Interviewer: The target is an Lcl C-terminal domain-containing protein from Thioalkalivibrio.

Target sequence: MKRLIAGVALLLAAPLMASADPGDSRYEPIAEGAVIHDHQTGLQWMRCSLGQSWTGQSCSGRADRFTWDQARDLNTEFAGKDGWRLPTMDELQTLVEYRMFNPAIDPTAFPETPPSNFWSSSEAAYDAYYAWSVHFANGFSNWRHKRQRFEARLVRDPE

Starting binder sequence: MLEDLIESVEQLDLMVEKVEKSPDKRSPKNIKIIKQIKKQAEDIERQAKQVLREFGEEIEEEE

Computed backbone of the complex, before any changes:
């Protein structure tokens, strides 16, 4: 005798807007927590570094690393949204928390961020073999050779 | 942190040297390098403040 088990999709009922208070709610989790809406810039960010997975509570797994050409060509659908792209240097710098260290980023909004270089889409005018990155151990920006392999966090334009 | 600041200053110097040696100071390439020099200098100021805070120095933020 086979038992019919009603499939119950476990819907996470946890409020995605745990903090909407003025002055403390720069980063709003959306899309079941997988995307961060930044109220300061209007940009939307993948919550996890590319290659990690959002668990509903944190980012798990090892972040992938890319050459600059690979990172520039990243284009994917995620969380029911398209238009995900490598951020410019200016955009990526907006995530830096200069009063924090190792990593220099809000750990609640962006858990498990590697304290390492992340690519930007901005090329170094100094030399075409180089592009800008932000190092999230300290938040400093430097240009690096495009053949080096660094992490990436994708961004999309505001709605 | 200090080592990263030193590296940023070294990268700024390389960009300045490139502009200085250019035969056409007003080329579109040189203008873009100069714009990136400006952004790097702004970042170096923030980096220096971070280094001072790490050393226990109090920094007053001017608006």
């Amino acid at each position: 005798m086979k038992r019919l088990i009603a499939g119950v999709a476990l819907l996470l009922a946890a409020p995605l807007m745990a903090s909407a208070d003025p002055g403390d709610s720069r980063y709003e989790p959306i899309a079941e927590g997988a995307v961060i809406h930044d109220h300061q810039t209007g940009l939307q960010w993948m919550r996890c570094s590319l290659g990690q997975s959002w668990t509903g509570q944190s980012c798990s797994g090892r972040a992938d690393r890319f050459t600059w050409d690979q990172a520039r060509d990243l284009n994917t659908e995620f969380a029911g949204k398209d238009g995900w792209r490598l951020p410019t240097m200016d955009e990526l710098q907006t995530l830096v928390e200069y009063r924090m260290f190792n990593p220099a980023i809000d750990p609640t909004a962006f858990p498990e961020t590697p304290p390492s270089n992340f690519w930007s889409s901005s090329e170094a005018a100094y030399d075409a073999y180089y592009a800008w990155s932000v190092h999230f151990a300290n938040g400093f920006s430097n240009w690096r050779h495009k053949r080096q392999r660094f992490e990436a966090r994708l961004v999309r334009d505001p709605e | 942190m200090l080592e990263d600041l030193i590296e940023s200053v070294e990268q700024l110097d390389l960009m300045v040297e490139k502009v200085e040696k250019s035969p056409d100071k007003r080329s579109p390439k040189n203008i873009k390098i100069i714009k990136q020099i400006k952004k790097q200098a702004e970042d170096i100021e923030r980096q220096a403040k971070q280094v001072l805070r790490e050393f226990g120095e109090e920094i007053e933020e001017e608006e």

Designer: All structures and outcomes here are computed predictions, not measurements, and real binding may differ.

Interviewer: With Q11N+D43L, is predicted binding tightened or loosened?

Designer: Greatly loosened, by the look of it. In the parent, Q11 on the binder's first helix lies against target N142 and W143, hydrogen bonding to the former and to the latter's backbone. D43, on the second helix, bonds to the backbone of target S141. Asparagine has less reach and leucine's side chain cannot hydrogen bond, so either could explain why the variant has no reliable placement.

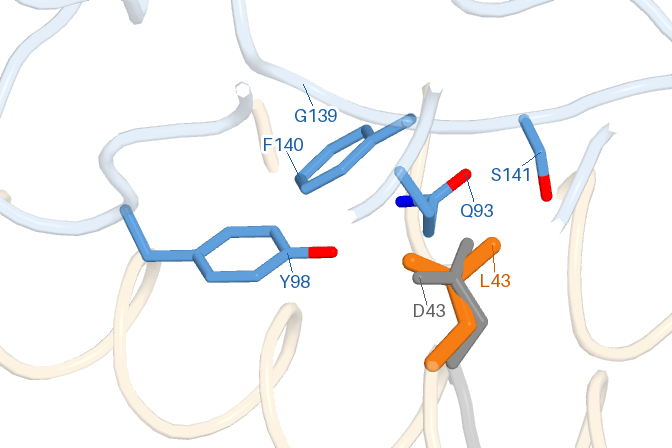
D43L beside target Y98, F140 and S141, with the old side chain in gray, the new one in orange and target residues in blue. In every panel, a dashed line is a polar contact in that particular model; some don't hold up in repeat predictions, and the text doesn't count them.

Interviewer: True or false: I33M+K39V is predicted to outperform the parent.

Designer: False, it would fall far short. On the binder's second helix, I33 rests against target A125 and Y126, while K39 forms a salt bridge with target D90. Valine cannot keep that charge pairing, and methionine trades a compact, branched shape for a flexible one. The binding position becomes uncertain, and I cannot separate the two effects.

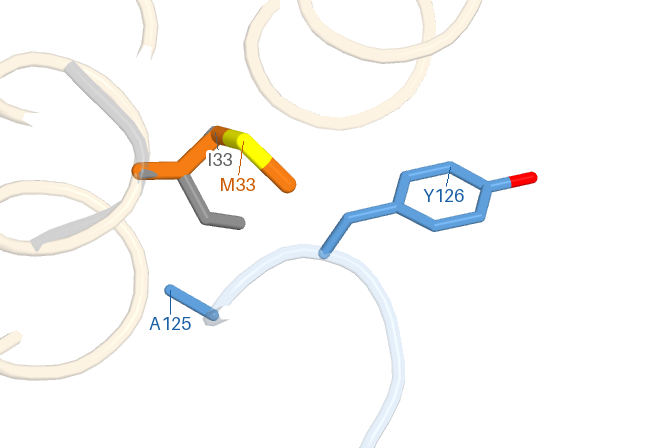
I33M, overlaid on the parent's pose, with target A125 and Y126.

Interviewer: Should Q47E go into affinity maturation?

Designer: No, it is predicted to undermine binding severely. Binder Q47 lies against target F140, and with glutamate the complex has no convincing arrangement. The two side chains are nearly the same shape, so I suspect a negative charge is unwelcome beside that aromatic ring.

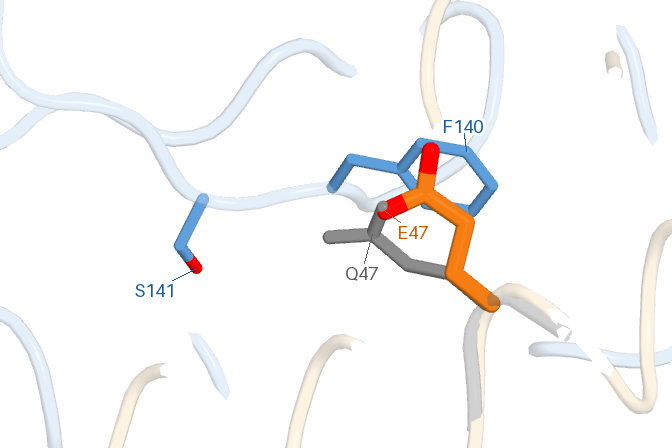
Q47E, overlaid on the parent's pose, with target F140 and S141.

Interviewer: Describe the change in predicted affinity from M1G+Q11E.

Designer: It falls sharply. M1, at the binder's tip, touches target F101, N138 and F140, and glycine has no side chain to offer them. Glutamate at binder position 11 keeps glutamine's length but loses its hydrogen bond donor, which may matter near target N142 and W143. Either change might be why no clear binding mode emerges.

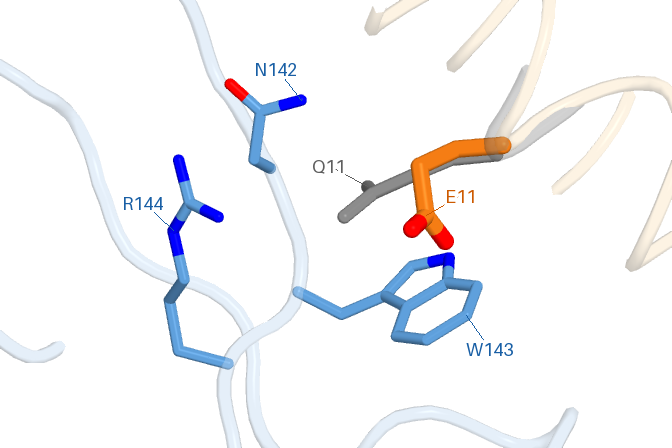
Q11E, overlaid on the parent's pose, with target N142, W143 and R144.

Interviewer: Can you tell me whether I33M+R46K damages the interface?

Designer: Yes, predicted binding suffers badly, and the binder's placement is in doubt. Binder R46 both leans on target Y98 and hydrogen bonds to it. Lysine keeps the charge but lacks arginine's broad, flat end. I33M may also disturb the fit against target A125 and Y126. It has now appeared in both of these much weaker pairs, though never alone.

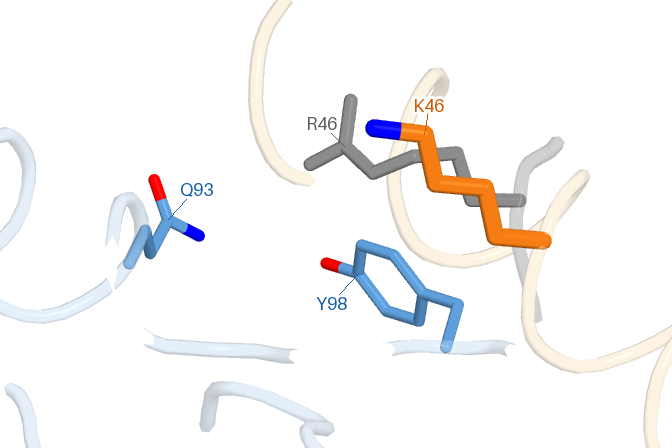
R46K with target Q93 and Y98.

Interviewer: Does Q36V+R53I tighten or loosen binding?

Designer: It loosens it a great deal in the prediction. Binder Q36 hydrogen bonds to the backbone of target E123 and A125 and to W132, while nestling against A124, A125 and W132. Valine is too short and nonpolar to copy that, and the variant finds no dependable position. Binder R53 has no lasting contact with the target, so Q36V is the likelier cause.

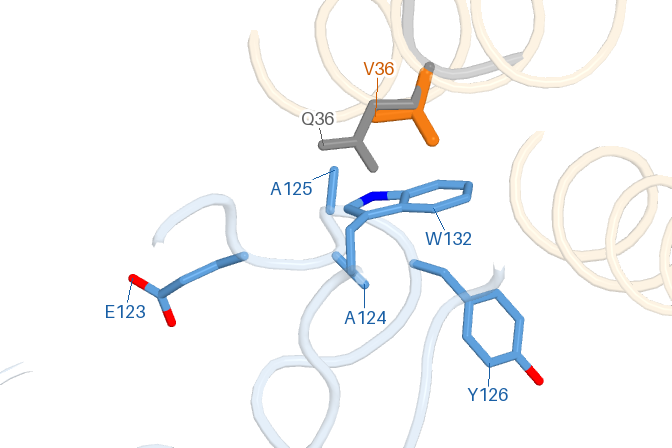
Q36V, overlaid on the parent's pose, with target E123, A124, A125 and W132.

Interviewer: True or false: L14Q+Q40E would beat the parent.

Designer: False, it is expected to do far worse. L14, on the binder's first helix, sits against target Y126 and W143, and Q40, on the second, meets target W132. These mutations bring a polar group and a charge to aromatic surfaces. Both plausibly cost something, but without a trustworthy complex I cannot say which costs more.

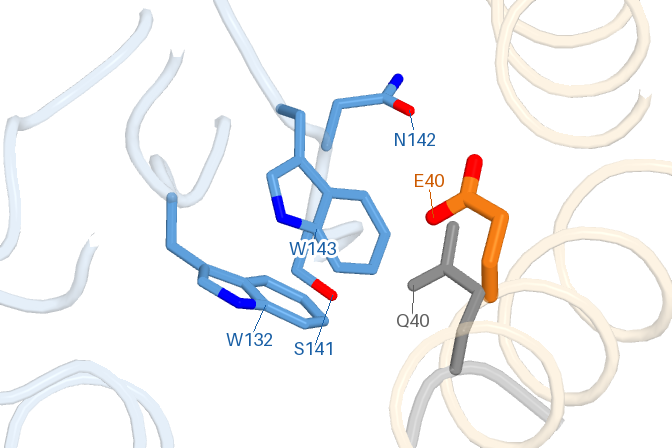
Q40E with target W132, S141, N142 and W143.

Interviewer: Is Q36L worth taking into affinity maturation?

Designer: No, predicted binding drops steeply, leaving no well-defined complex. This time binder position 36 changes alone. Leucine offers plenty of nonpolar surface but cannot hydrogen bond to target W132 or the backbone of the nearby loop. I infer that this site needs a polar tip.

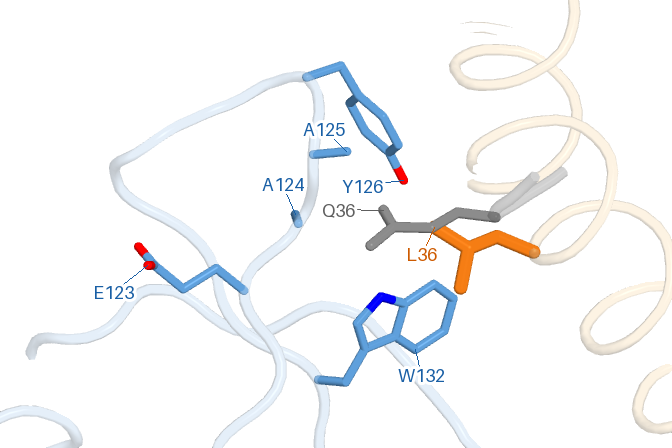
Q36L with target E123, A124, A125, Y126 and W132.

Interviewer: How does predicted affinity change with Q11F?

Designer: It holds roughly steady, so the parent stays. Binder F11 gives up glutamine's hydrogen bonds but still covers target N142 and W143, and reaches target Y130 too. Elsewhere, binder L14 loses touch with target W143, M15 with target W132, and Q36 no longer hydrogen bonds to that tryptophan. The ring's extra surface seems to offset those losses without surpassing them.

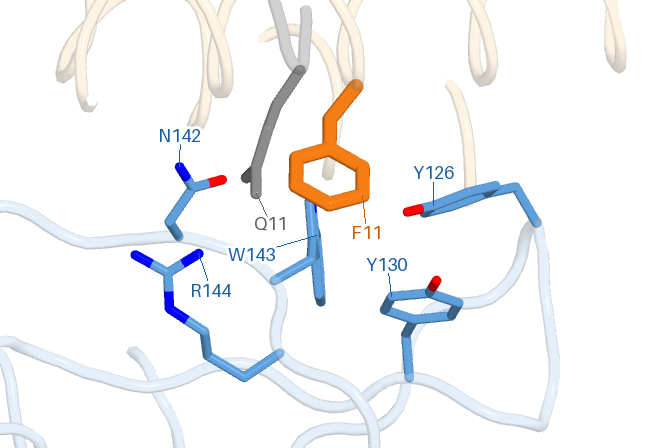
Q11F with target Y130, N142 and W143.

Interviewer: Does K32F damage the interface?

Designer: Yes, the modelled binding suffers heavily, and the binder has no settled position. In the parent, K32 simply rests against target A125, a contact too modest to explain so large an effect. A rigid ring may fit poorly beside this loop, or the positive charge may matter, but those are guesses.

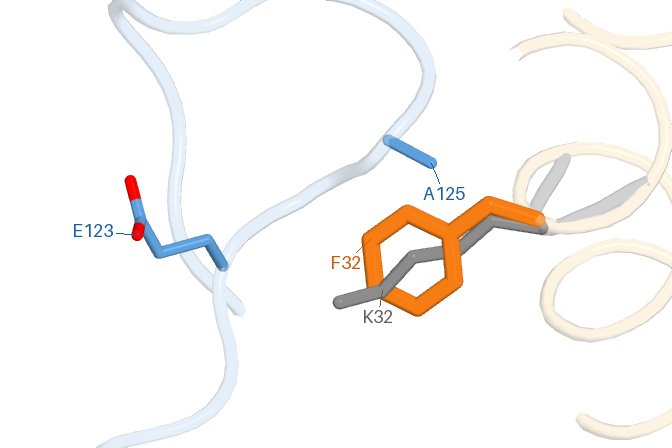
K32F, overlaid on the parent's pose, with target E123 and A125.

Interviewer: With Q47D+Q50M, is binding tightened or loosened?

Designer: Much loosened, according to the prediction. Both binder glutamines lie against target F140, and Q50 also hydrogen bonds to the backbone of target Y98. Methionine cannot keep that bond, and aspartate brings a negative charge to position 47, as glutamate did. The loss of a credible complex fits a dislike of acids there, although Q50M may share the blame.

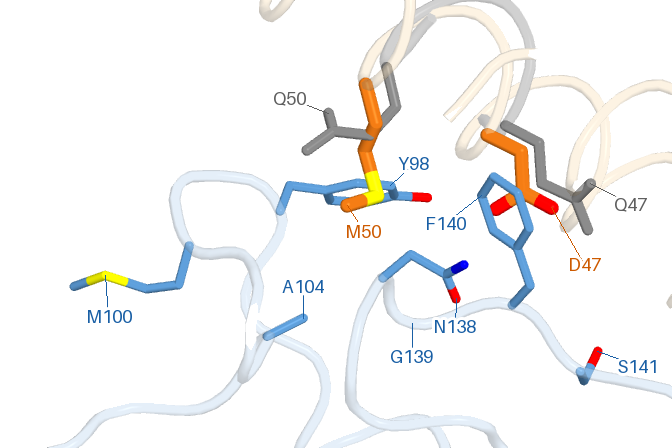
Q47D and Q50M with target Y98, G139, F140 and S141.

Interviewer: True or false: D43Q would outperform the parent.

Designer: True, it is predicted to bind better. Binder Q43 keeps aspartate's hydrogen bond to the backbone of target S141 and now also fits against S141 and F140. A longer, neutral side chain seems to suit this spot. The gain comes despite binder M1 slipping off target N138, D4 off target F140, and Q36 off target A125. This variant becomes the parent.

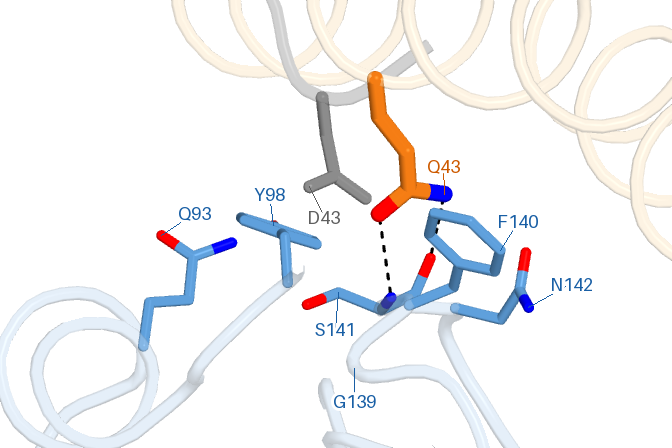
D43Q with target Y98, F140, S141 and N142.

Interviewer: Should Q36K go into affinity maturation?

Designer: No, it is expected to weaken binding drastically. In the new parent, Q36 still hydrogen bonds to target W132 and the backbone of target E123 and A125. With lysine, the placement becomes unreliable. Lysine can donate hydrogen bonds but cannot accept one from a tryptophan or backbone NH, so polarity alone is apparently not enough.

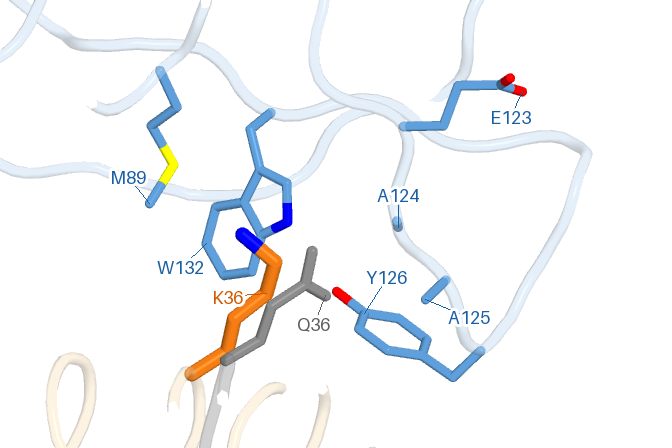
Q36K with target E123, A124, A125 and W132.

Interviewer: Describe what Q36E+Q40M does to predicted affinity.

Designer: It rises. Binder E36 loses the bond to target E123's backbone but keeps those to target W132 and the A125 backbone, and lies against both residues. That fits the need for an acceptor. Binder M40 stays against target W132, offering a nonpolar surface that should suit the ring. It gives up Q40's hydrogen bond to target N142, while binder Q11 picks one up there. I cannot credit either mutation alone, and both carry forward into the new parent.

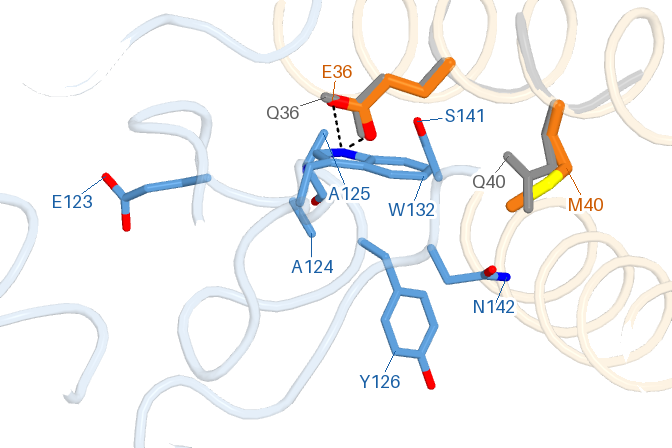
Q36E and Q40M with target E123, A125, W132 and N142.

Interviewer: Can you tell me whether E36H harms the interface?

Designer: Yes, predicted binding suffers. Binder H36 still touches target A125 and W132 and hydrogen bonds to the tryptophan, but the bond to A125's backbone disappears. Perhaps the stiff ring cannot satisfy both partners. Other contacts shift too: binder K39 gains one with target M89, for example, while binder S8 loses its bond to target N142 and Q50 leaves target F140. E36 stays.

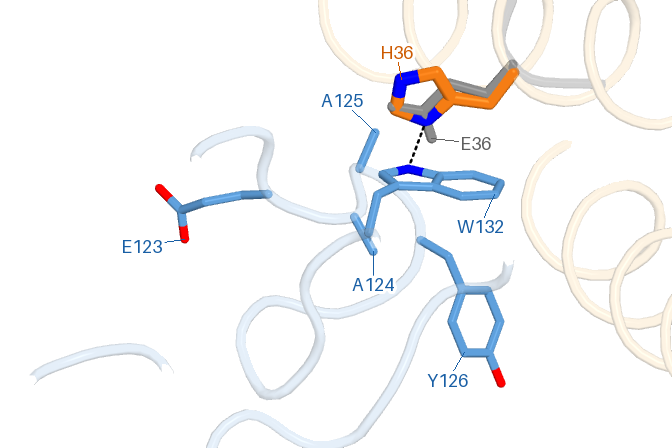
E36H with target A124, A125 and W132.

Interviewer: Does Q11I tighten or loosen binding?

Designer: It loosens it, as modelled. Binder I11 touches target W132 and W143 but loses glutamine's hydrogen bonds to N142 and the W143 backbone. Binder E7 takes over from S8 in bonding to target N142, and binder M15 comes away from target Y126 and W132. Phenylalanine drew level in an earlier parent without those glutamine bonds, so isoleucine may be too small or awkwardly branched to compensate.

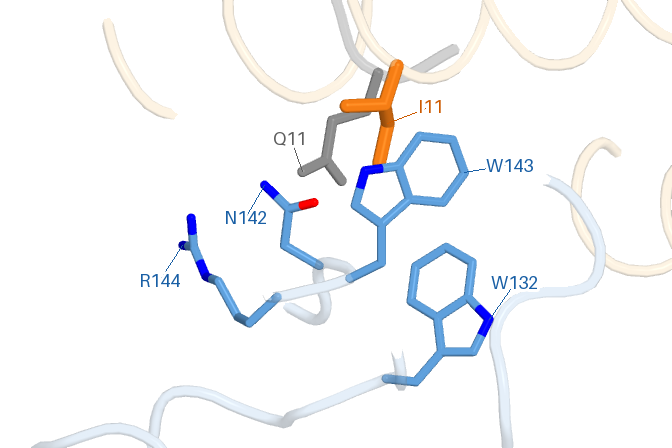
Q11I with target W132, N142 and W143.

Interviewer: True or false: L14M would outperform the parent.

Designer: False, the two are predicted to be about tied. Binder M14 rests on target Y126 and W143 just as leucine does. These rings seem content with either medium-sized nonpolar side chain, and the parent keeps its leucine.

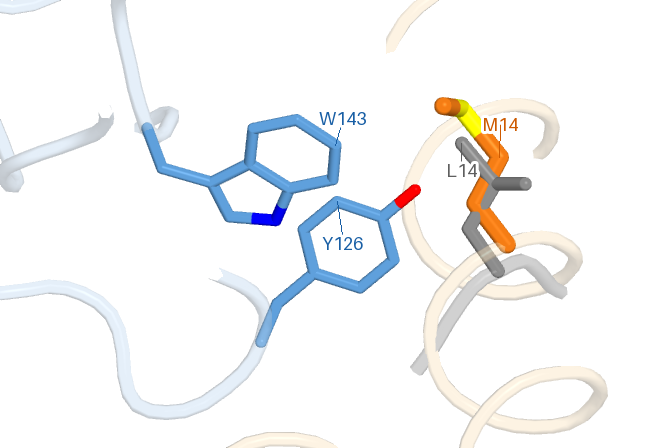
L14M with target Y126 and W143.

Interviewer: Should M40Q+L52A go into affinity maturation?

Designer: No, it seems to undermine predicted binding. Binder Q40 touches target W132 as methionine does, and binder Q11 even gains a hydrogen bond to target W143, so the contacts do not explain the drop. Methionine may be the better partner for tryptophan. However, although binder position 52 has no steady target contact with either residue, shrinking it could affect the binder's own fold.

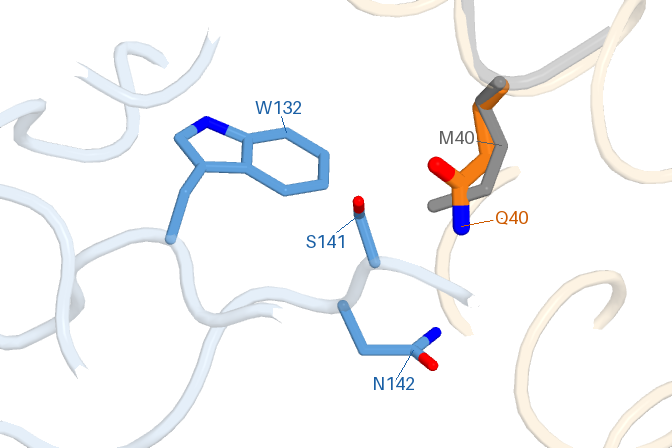
M40Q with target W132, S141 and N142.

Interviewer: Which design comes out best overall?

Designer: The one carrying Q36E+Q40M+D43Q. It is predicted to bind far better than the start, and its modelled interface is a confident one.

Final binder sequence: MLEDLIESVEQLDLMVEKVEKSPDKRSPKNIKIIKEIKKMAEQIERQAKQVLREFGEEIEEEE

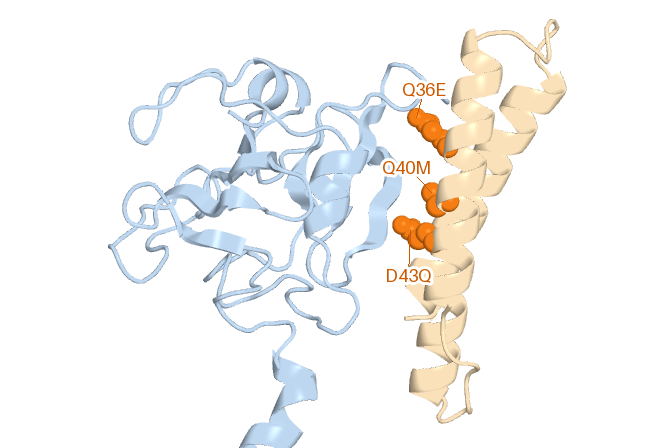
The whole final complex, with the target in pale blue, the binder in pale orange and side chains that differ from the start as orange spheres.

Interviewer: What does this target want from a binder?

Designer: The predictions favor two helices that cover its aromatic residues and hydrogen bond to the backbone nearby. On the binder's second helix, position 36 wants an acceptor able to reach target W132 and the A125 backbone, as glutamate or glutamine can. Methionine at 40, alongside E36, suits target W132. Neutral glutamines at 43 and 47 suit target F140, with Q43 also bonding to target S141's backbone.

On the binder's first helix, the predictions favor glutamine at 11 for target N142 and W143, with phenylalanine a possible alternative, and leucine or methionine at 14 for target Y126 and W143. Binder M15 also covers these aromatics, and D4, E7 and S8 make polar links to target N138, R144 and N142, respectively, though none of those binder positions is varied here.

The clearest changes to avoid in the binder are leucine, lysine or histidine at 36, an acid at 47, isoleucine at 11 and phenylalanine at 32. Keeping I33 against target A125 and Y126, K39 paired with target D90, R46 on target Y98 and Q50 on target F140 also looks prudent, though that evidence comes only from paired mutations.